The target was the UPF0473 protein SAMN02745973_00066 from Eubacteriaceae, represented by a short, strongly acidic sequence that may be one domain of the protein. Its binding site combined a hydrophobic surface, formed by several strands and the C-terminal helix, with surrounding loops rich in aspartate and glutamate. The binder was an antibody Fv.

Target sequence: MQNKENEDIIYLMDENGNEEGFEIIATLTVRNKDYVILFPLEGEDDAAYIFRIDRDDNEEDVLIPVEDDNEFKDVQKEYERLLQNEEE

Starting design: VH: DVKLQESGGGSVKLGGSLKLSCVVSGFTVSSYSMSWVRQTPEKRLELVAVILRGSGYTYYPDNVKGRFTISRDNAENTLYLQMSSLKSEDTALYYCARLIKYGVAIAYWGQGTSVTVSS VL: DIQLTQSPASLAVSLGQRATISCRASQSLPGIGSLNMHWYQHKPGQPPKLLIKYVSILQSGVPARFSGSGSGTDFTLNIHPVEEEDTATYYCQHRSSMRFTFGGGTKLEIK

Folding the sequences together gives this model.
Amino acid sequence: MQNKENEDIIYLMDENGNEEGFEIIATLTVRNKDYVILFPLEGEDDAAYIFRIDRDDNEEDVLIPVEDDNEFKDVQKEYERLLQNEEE
Amino acid sequence: DVKLQESGGGSVKLGGSLKLSCVVSGFTVSSYSMSWVRQTPEKRLELVAVILRGSGYTYYPDNVKGRFTISRDNAENTLYLQMSSLKSEDTALYYCARLIKYGVAIAYWGQGTSVTVSS
Amino acid sequence: DIQLTQSPASLAVSLGQRATISCRASQSLPGIGSLNMHWYQHKPGQPPKLLIKYVSILQSGVPARFSGSGSGTDFTLNIHPVEEEDTATYYCQHRSSMRFTFGGGTKLEIK
Repeated sequence: MQNKENEDIIYLMDENGNEEGFEIIATLTVRNKDYVILFPLEGEDDAAYIFRIDRDDNEEDVLIPVEDDNEFKDVQKEYERLLQNEEE
Repeated sequence: DVKLQESGGGSVKLGGSLKLSCVVSGFTVSSYSMSWVRQTPEKRLELVAVILRGSGYTYYPDNVKGRFTISRDNAENTLYLQMSSLKSEDTALYYCARLIKYGVAIAYWGQGTSVTVSS
Repeated sequence: DIQLTQSPASLAVSLGQRATISCRASQSLPGIGSLNMHWYQHKPGQPPKLLIKYVSILQSGVPARFSGSGSGTDFTLNIHPVEEEDTATYYCQHRSSMRFTFGGGTKLEIK
């Protein structure tokens, strides 16, 4: 119950071992793969990020940056569909 | 029915402090990301602070960071803005605001409470 | 940081004609971020009112004579036909991080 206050944020480790925080904007499924859209909490970067949610060898979730252009476009198209149906 | 009602504005001297309140009804204050947005005398709109739903993570632009604190109280269903070390550029009409589901736009605004900082 | 420049700063439009208001971002809004452009109407004595979210989606209760479009750096609010009640200042707003950025506003008057 008590990690529930972090439902809308996530912390990821950068390549230097530093922790970076992100707001979870949306979670969506495309072609049976799950994705998350993240906005950085701090820093100079104004970019939104798309990560795929995969499983590691211990059956735990890992977030993998989406590098493939077609995969990125498919996720972006699904996000646009979600926004059309957003309730206030 | 969603309602947001600000209070606590007034005149204050440079370097002074003021606490704004926003009583909300029609929803629980922690169920939506909330913000304070101000309109300057020049009619510019500026973000002042954000508090995320759930987590309660807070964000401040550089020009108010360290001087302003956004907070909420579920028992009173109230959003707060504690302001300190006030400057003349903080003179503005302060709006309490509720963000839409994805937290990127403002669907509901209060009527605003006026803050005047004078020497 | 991304800055938003609105143009024109003010305009006067005859009743029933088209008003076109532009919002330009100081740099291209990458990927998903290009969708997070929103428009507000602000009449004196009232709080701002959300008109259009995500570039082109009308907020509930907003008349169909309002429309939005754009991508990259260039975004547009159109009002057609313009009615007397549209006298207001219009603001664009962007968010793709914790930063909310507002344009400087465009004042619309009906001739």

All structures and effects reported here were predicted by a structural model and, although plausible, have not been verified by experiment. At each step, a script introduced mutations into the best design so far, called the template. Binder residues are labelled heavy or light, and unlabelled residues belong to the target. Numbering is sequential along each chain and follows no antibody scheme.

## Step 1: CDRs H3, L1 and L3

Heavy Y102S was combined with light G33L, S97L and R99G. Heavy Y102 had rested against target I25, A26, L82, L83 and E86. Light G33 had no stable partner, light S97 touched P40, and light R99 bonded to the G43 backbone and formed a salt bridge with D46. The predicted effect was negative, and the starting design remained the template.

Light L33 reached F39 and D46 to A48, and light L97 added contacts with G43 and D46. However, heavy S102 only grazed the target, and light G99 lost contact. Removing two long side chains probably cost more than the leucines supplied.

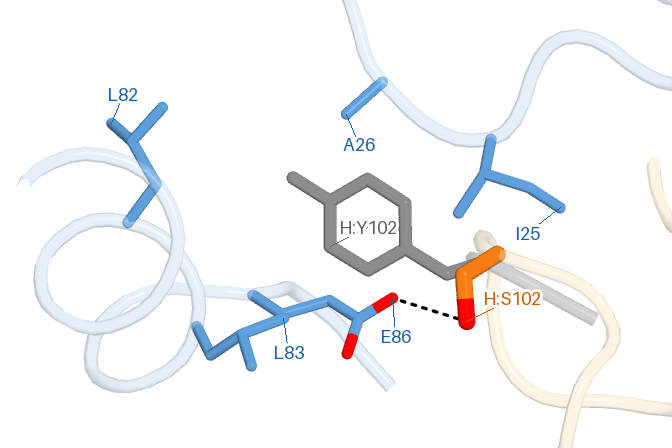
Heavy Y102S, with the old side chain in gray, the new one in orange, and target I25, A26, L82, L83 and E86 in blue. Throughout, dashed lines are the polar contacts of just the one model drawn; the text goes by what most predictions agree on, which may be fewer bonds.

## Step 2: Heavy 55 and 102

Heavy S55Y replaced a serine that hydrogen-bonded to D8 and touched I9, while heavy Y102K replaced the tyrosine lying between I25 and the helix. By the model, this variant was less likely to bind, and it was discarded.

Heavy Y55 met E5 instead, and heavy K102 kept only a backbone hydrogen bond to E86. A positive charge apparently did not make up for the lost packing, although either mutation could have been responsible.

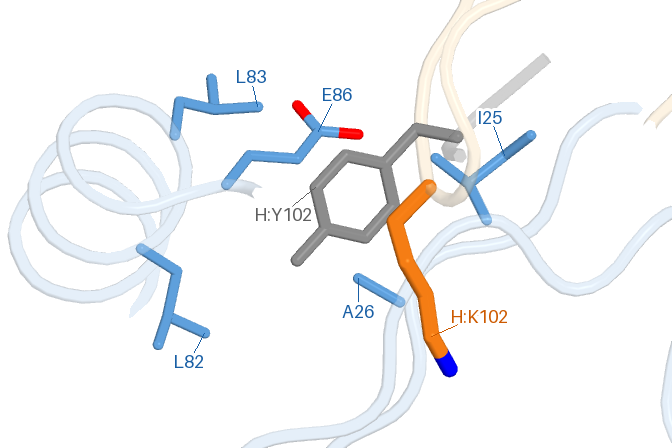
Heavy Y102K beside target I25, A26, L82, L83 and E86.

## Step 3: Light 98

Light M98L altered a methionine that lay against L41. The mutation was expected to hurt and was not kept.

Leucine still touched L41, so its own contacts did not explain the result. Nearby hydrogen bonds were rearranged, with light S96 losing its bond to the D46 backbone, and light D1 approached the similarly charged E44. The branched side chain may have shifted how the loop sat.

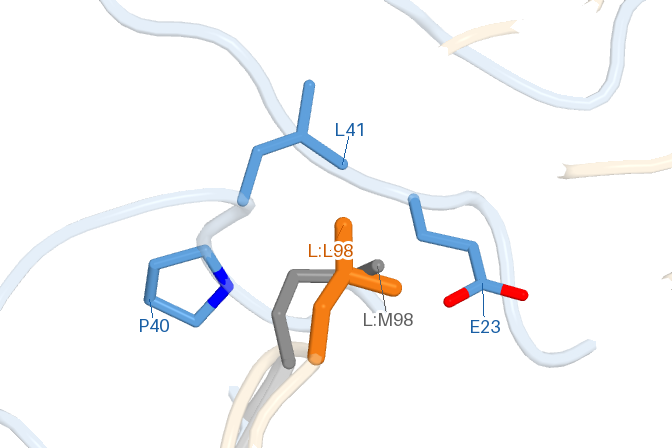
Light M98L with target E23, P40 and L41.

## Step 4: Heavy 102 and light 33

Heavy Y102R, at the tyrosine contacting I25, A26 and the end of the helix, was paired with light G33L, at a glycine without a steady contact. The predicted effect was positive, and both mutations entered the template.

Heavy R102 formed a salt bridge with E86, hydrogen-bonded to the I25 backbone and lay along Y79 and L83. Light L33 again covered F39 and D46 to A48. Arginine's flat, charged tip can pack as well as donate hydrogen bonds, which may explain why it spanned a site that serine and lysine had not. Neither mutation was tested alone.

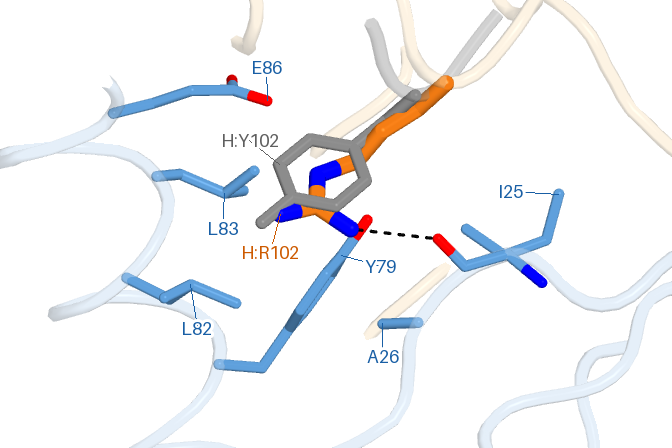
Heavy Y102R among target I25, A26, Y79, L82, L83 and E86.

## Step 5: Heavy 100

Heavy I100S changed a CDR-H3 isoleucine that made no lasting contact with the target. The resulting design was more likely to bind, by the model, and became the template.

The serine itself only brushed E88, but heavy K101 gained contacts with E86 and E88, and heavy A107 also met E88. Although heavy R102 lost Y79, the smaller, polar residue probably let the acidic tail settle against the loop.

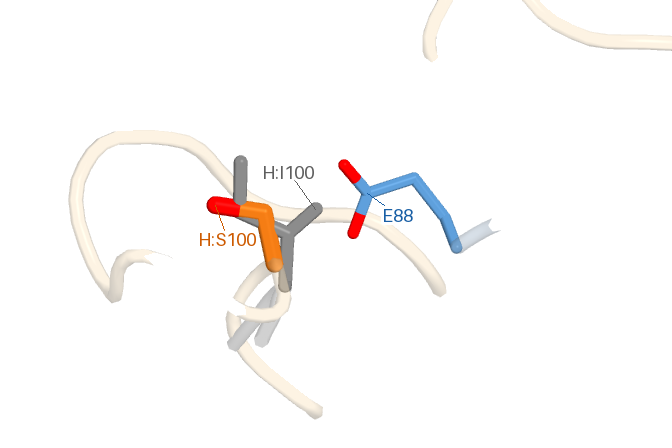
Heavy I100S near target E88.

## Step 6: Heavy 52

Heavy L52Y placed an aromatic ring where a CDR-H2 leucine had fitted against I9 and E23. The predicted effect was strongly negative, so leucine was retained.

Tyrosine hydrogen-bonded to E23 but gave up I9. Across the interface, light I32 and N36 lost F39, and light R99 lost its salt bridge with D46. The ring was plausibly too large for this strand surface and displaced the binder.

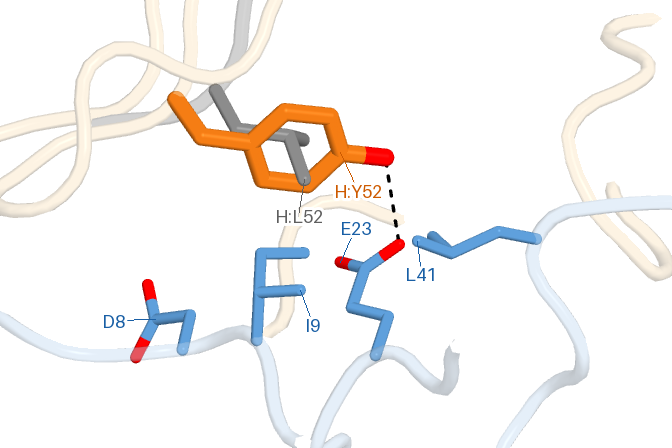
Heavy L52Y with target D8, I9, E23 and L41.

## Step 7: Light 96

Light S96G removed a CDR-L3 side chain at a position hydrogen-bonded to D46. Its predicted effect was neutral, and the template stayed as it was.

Glycine made only glancing contact with F39 and D46, and light I2 and Q27 also lost D46. These interactions seemed to contribute little overall, perhaps because water could readily replace them.

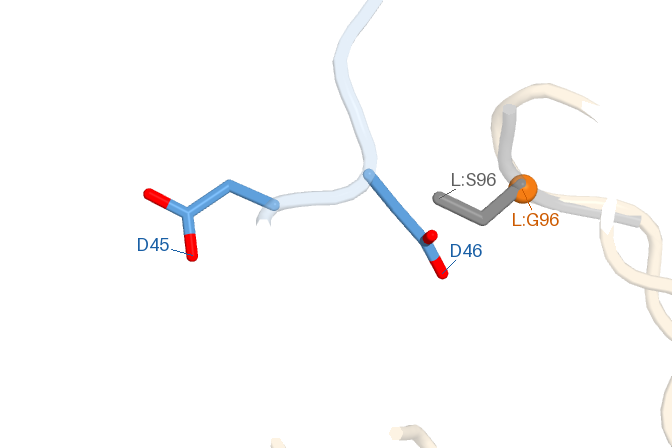
Light S96G beside target D45 and D46.

## Step 8: CDRs H2, H3, L1 and L3

Heavy G54S and V104W were introduced with light G31W and S96G. Three of the old residues had only skimmed the target: heavy G54 at N6 and D8, heavy V104 at F39, and light G31 at Q76. Light S96 bonded to D46. Together the mutations were expected to help, and all four were carried forward.

Light W31 lay against I50, F72, Q76, Y79 and E80, and hydrogen-bonded to E80. Heavy S54 bonded to N6 and D8, whereas heavy W104 and light G96 hardly engaged the target. Heavy S100 also gained a bond to E86, and heavy R102 contacted Y79 and L82. Light W31 was the likeliest contributor, since an indole can cover a hydrophobic patch while bonding to its acidic edge, but this step did not isolate it.

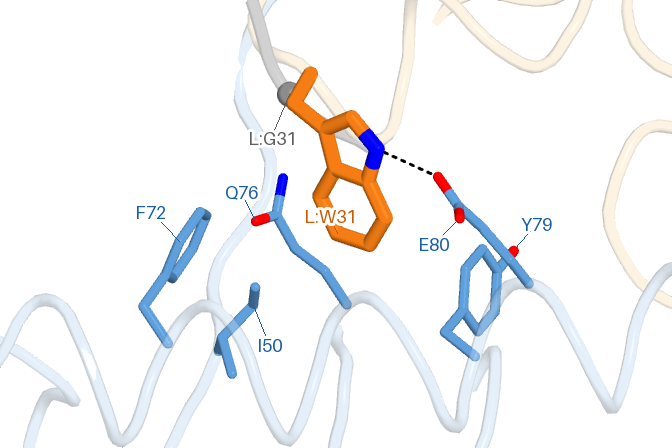
Light G31W against target I50, F72, Q76, Y79 and E80.

## Step 9: CDRs H2, L1, L2 and L3

Heavy S55Q accompanied light N36F, S60T and S97Y. Heavy S55 had engaged D8 and I9, light N36 grazed F39, and light S60 had no stable contact. Light S97 touched P40 and by now hydrogen-bonded to D45 and A47. The model made this combination less likely to bind, and it was set aside.

Light F36 reached F39 and Y79, and light Y97 spread over the acidic loop with altered hydrogen bonding. Light T60 remained unengaged. Heavy Q55 moved to E7, and heavy S54 also lost D8. Disturbed polar contacts may have outweighed the added aromatic packing.

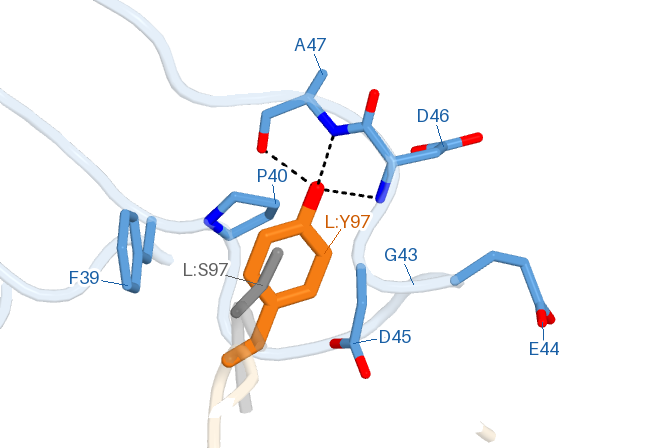
Light S97Y with target F39, P40 and G43 to A47.

## Step 10: Heavy 53 and light 95

Heavy R53V and light R95N replaced two arginines. The first lay against D8 and bonded to it through its backbone, while the second formed a salt bridge with E23 and touched F39. This pair was expected to hurt severely and was rejected.

Heavy V53 preserved the backbone bond, but light N95 had no stable contact, and heavy L52 also lost E23. Asparagine is short and uncharged, so the missing E23 salt bridge was the most plausible cause.

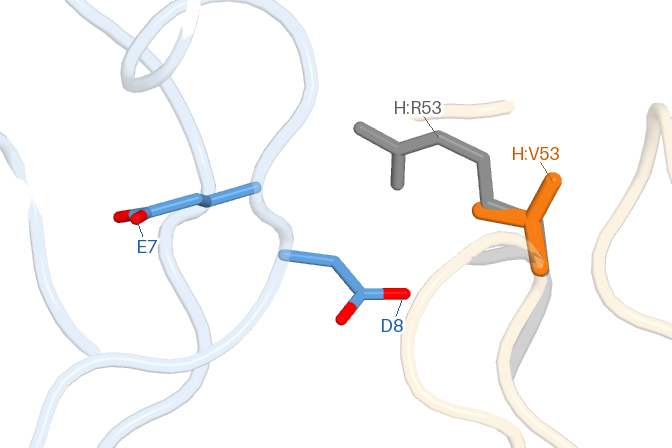
Heavy R53V near target E7 and D8.

## Step 11: Lysine at heavy 55

Heavy S55K substituted the serine that bonded to D8 and touched I9. Predicted binding was essentially unchanged, and the template kept serine.

Lysine retained I9 and formed a salt bridge with E7, while heavy Y57 gained a bond to the L41 backbone. These gains apparently balanced the lost hydrogen bonds to D8.

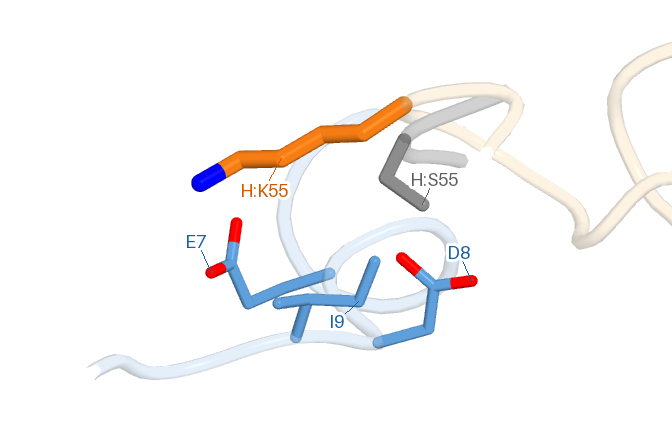
Heavy S55K with target E7, D8 and I9.

## Step 12: Arginine at heavy 55

Heavy S55R replaced the same serine, with its contacts to D8 and I9. It was expected neither to help nor to hurt, and was not adopted.

Arginine also paired with E7, though it left I9, and heavy Y57 again bonded to L41. The acidic N-terminal loop seemed to accept one polar partner in exchange for another without net benefit.

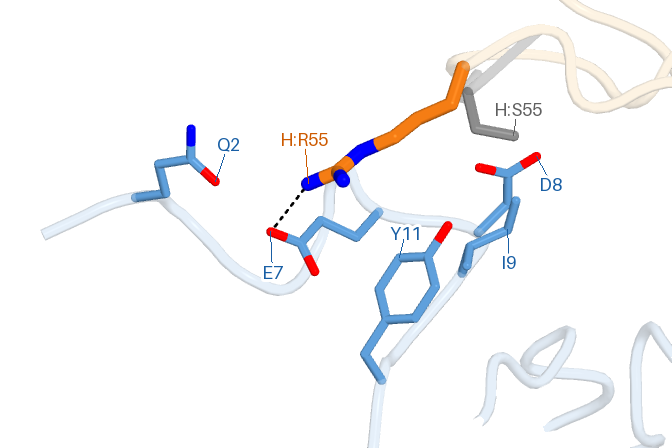
Heavy S55R among target Q2, E7, D8, I9 and Y11.

## Step 13: Heavy 53

Heavy R53S shortened the arginine that rested on D8 and bonded to it through the backbone. By the model, the variant was about as likely to bind as the template, which was retained.

Serine kept the backbone bond and added another hydrogen bond to D8. Arginine therefore appeared dispensable here, which pointed further toward light R95N as the problem in step 10, although valine was never tested alone.

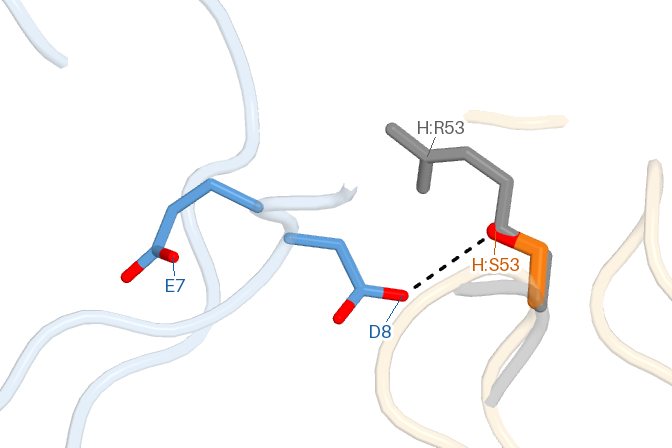
Heavy R53S beside target E7 and D8.

## Step 14: CDRs H2, H3 and L1

Heavy S54R, Y57M and W104H were combined with light I32M. Heavy S54 had bonded to N6 and D8, heavy Y57 touched L41, and heavy W104 brushed E23. Light I32 sat against I37, F39 and Y79. The predicted effect was negative, and none was kept.

Heavy R54 preserved the hydrogen bonds, heavy M57 traded L41 for I9, and heavy H104 remained peripheral. Light M32 added A48 and I50. Losses elsewhere, including that of L82 by heavy R102, may have mattered, but the contacts identified no single cause.

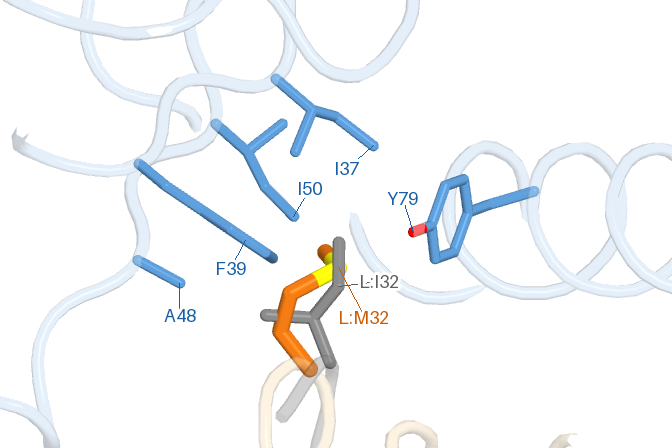
Light I32M against target I37, F39, A48, I50 and Y79.

## Step 15: Heavy 54

Heavy S54G restored the original glycine in place of the serine bonded to N6 and D8. No appreciable effect was predicted, and serine stayed in the template.

Glycine only grazed D8, and heavy S100 lost its bond to E86. Tolerance of this reversal suggested that the gain in step 8 came mainly from one or both tryptophans.

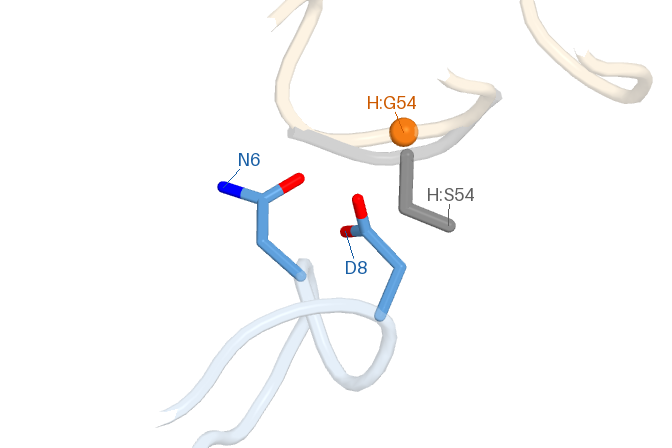
Heavy S54G near target N6 and D8.

## Step 16: CDRs H2, H3, L1 and L3

Heavy S54R and Y108K were made with light N36L and G96L. Heavy S54 had bonded to N6 and D8, while the others made marginal contacts: heavy Y108 with E88, light N36 with F39, and light G96 with F39 and D45. The set was expected to hurt and was discarded.

Neither new basic residue formed a salt bridge. Light L36 met F39 and light L96 met D46, but heavy R102 lost Y79 and light W31 lost its packing against E80. The added bulk may have eased the binder away from the helix.

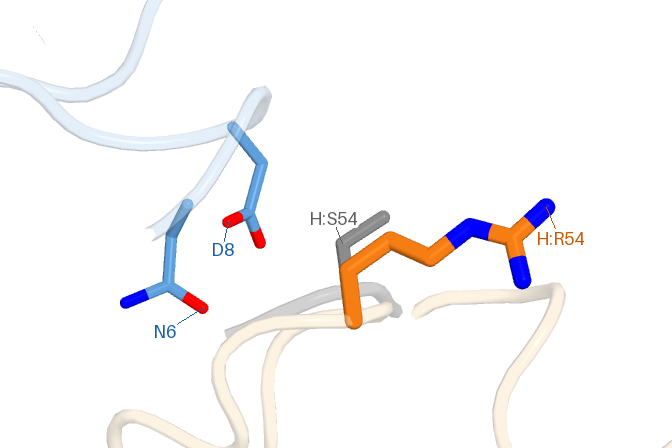
Heavy S54R with target N6 and D8.

## The final design and the target's preferences

The best design was the template established in step 8, carrying heavy G54S, I100S, Y102R and V104W with light G31W, G33L and S96G. By the model, it was far more likely to bind than the starting design, and its interface was predicted with confidence.

Final design: VH: DVKLQESGGGSVKLGGSLKLSCVVSGFTVSSYSMSWVRQTPEKRLELVAVILRSSGYTYYPDNVKGRFTISRDNAENTLYLQMSSLKSEDTALYYCARLSKRGWAIAYWGQGTSVTVSS VL: DIQLTQSPASLAVSLGQRATISCRASQSLPWILSLNMHWYQHKPGQPPKLLIKYVSILQSGVPARFSGSGSGTDFTLNIHPVEEEDTATYYCQHRGSMRFTFGGGTKLEIK

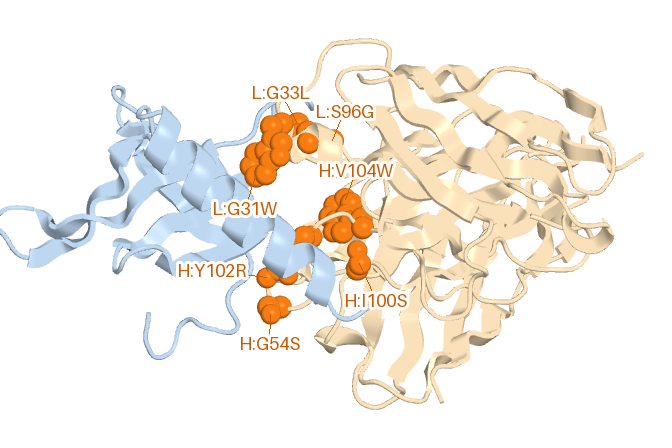
The final complex, with the target in pale blue, the binder in pale orange, and side chains that differ from the start as orange spheres.

The predictions favored hydrophobic coverage of the target's strands and helix by CDR-L1, with tryptophan at light 31 and aliphatic residues at light 32, 33 and 35. They also favored arginines that combined packing with a salt bridge: heavy R102 with E86, and light R95 with E23. The evidence for these preferences came from contacts and grouped mutations. Single mutations supported serine over isoleucine at heavy 100, leucine over tyrosine at heavy 52, and methionine over leucine at light 98, which together with light S97 and R99 held the loop around D45.

Heavy 53 to 55 tolerated several small or basic residues, but extra positive charge at heavy 55 brought no predicted gain despite the target's acidity. The predictions argued most strongly against a bulky ring at heavy 52 and, by inference, against losing light R95. Designs that added contacts while disturbing existing ones often fared worse, so the favored approach was to fill unused space over the hydrophobic surface while preserving the salt bridges to E23 and E86.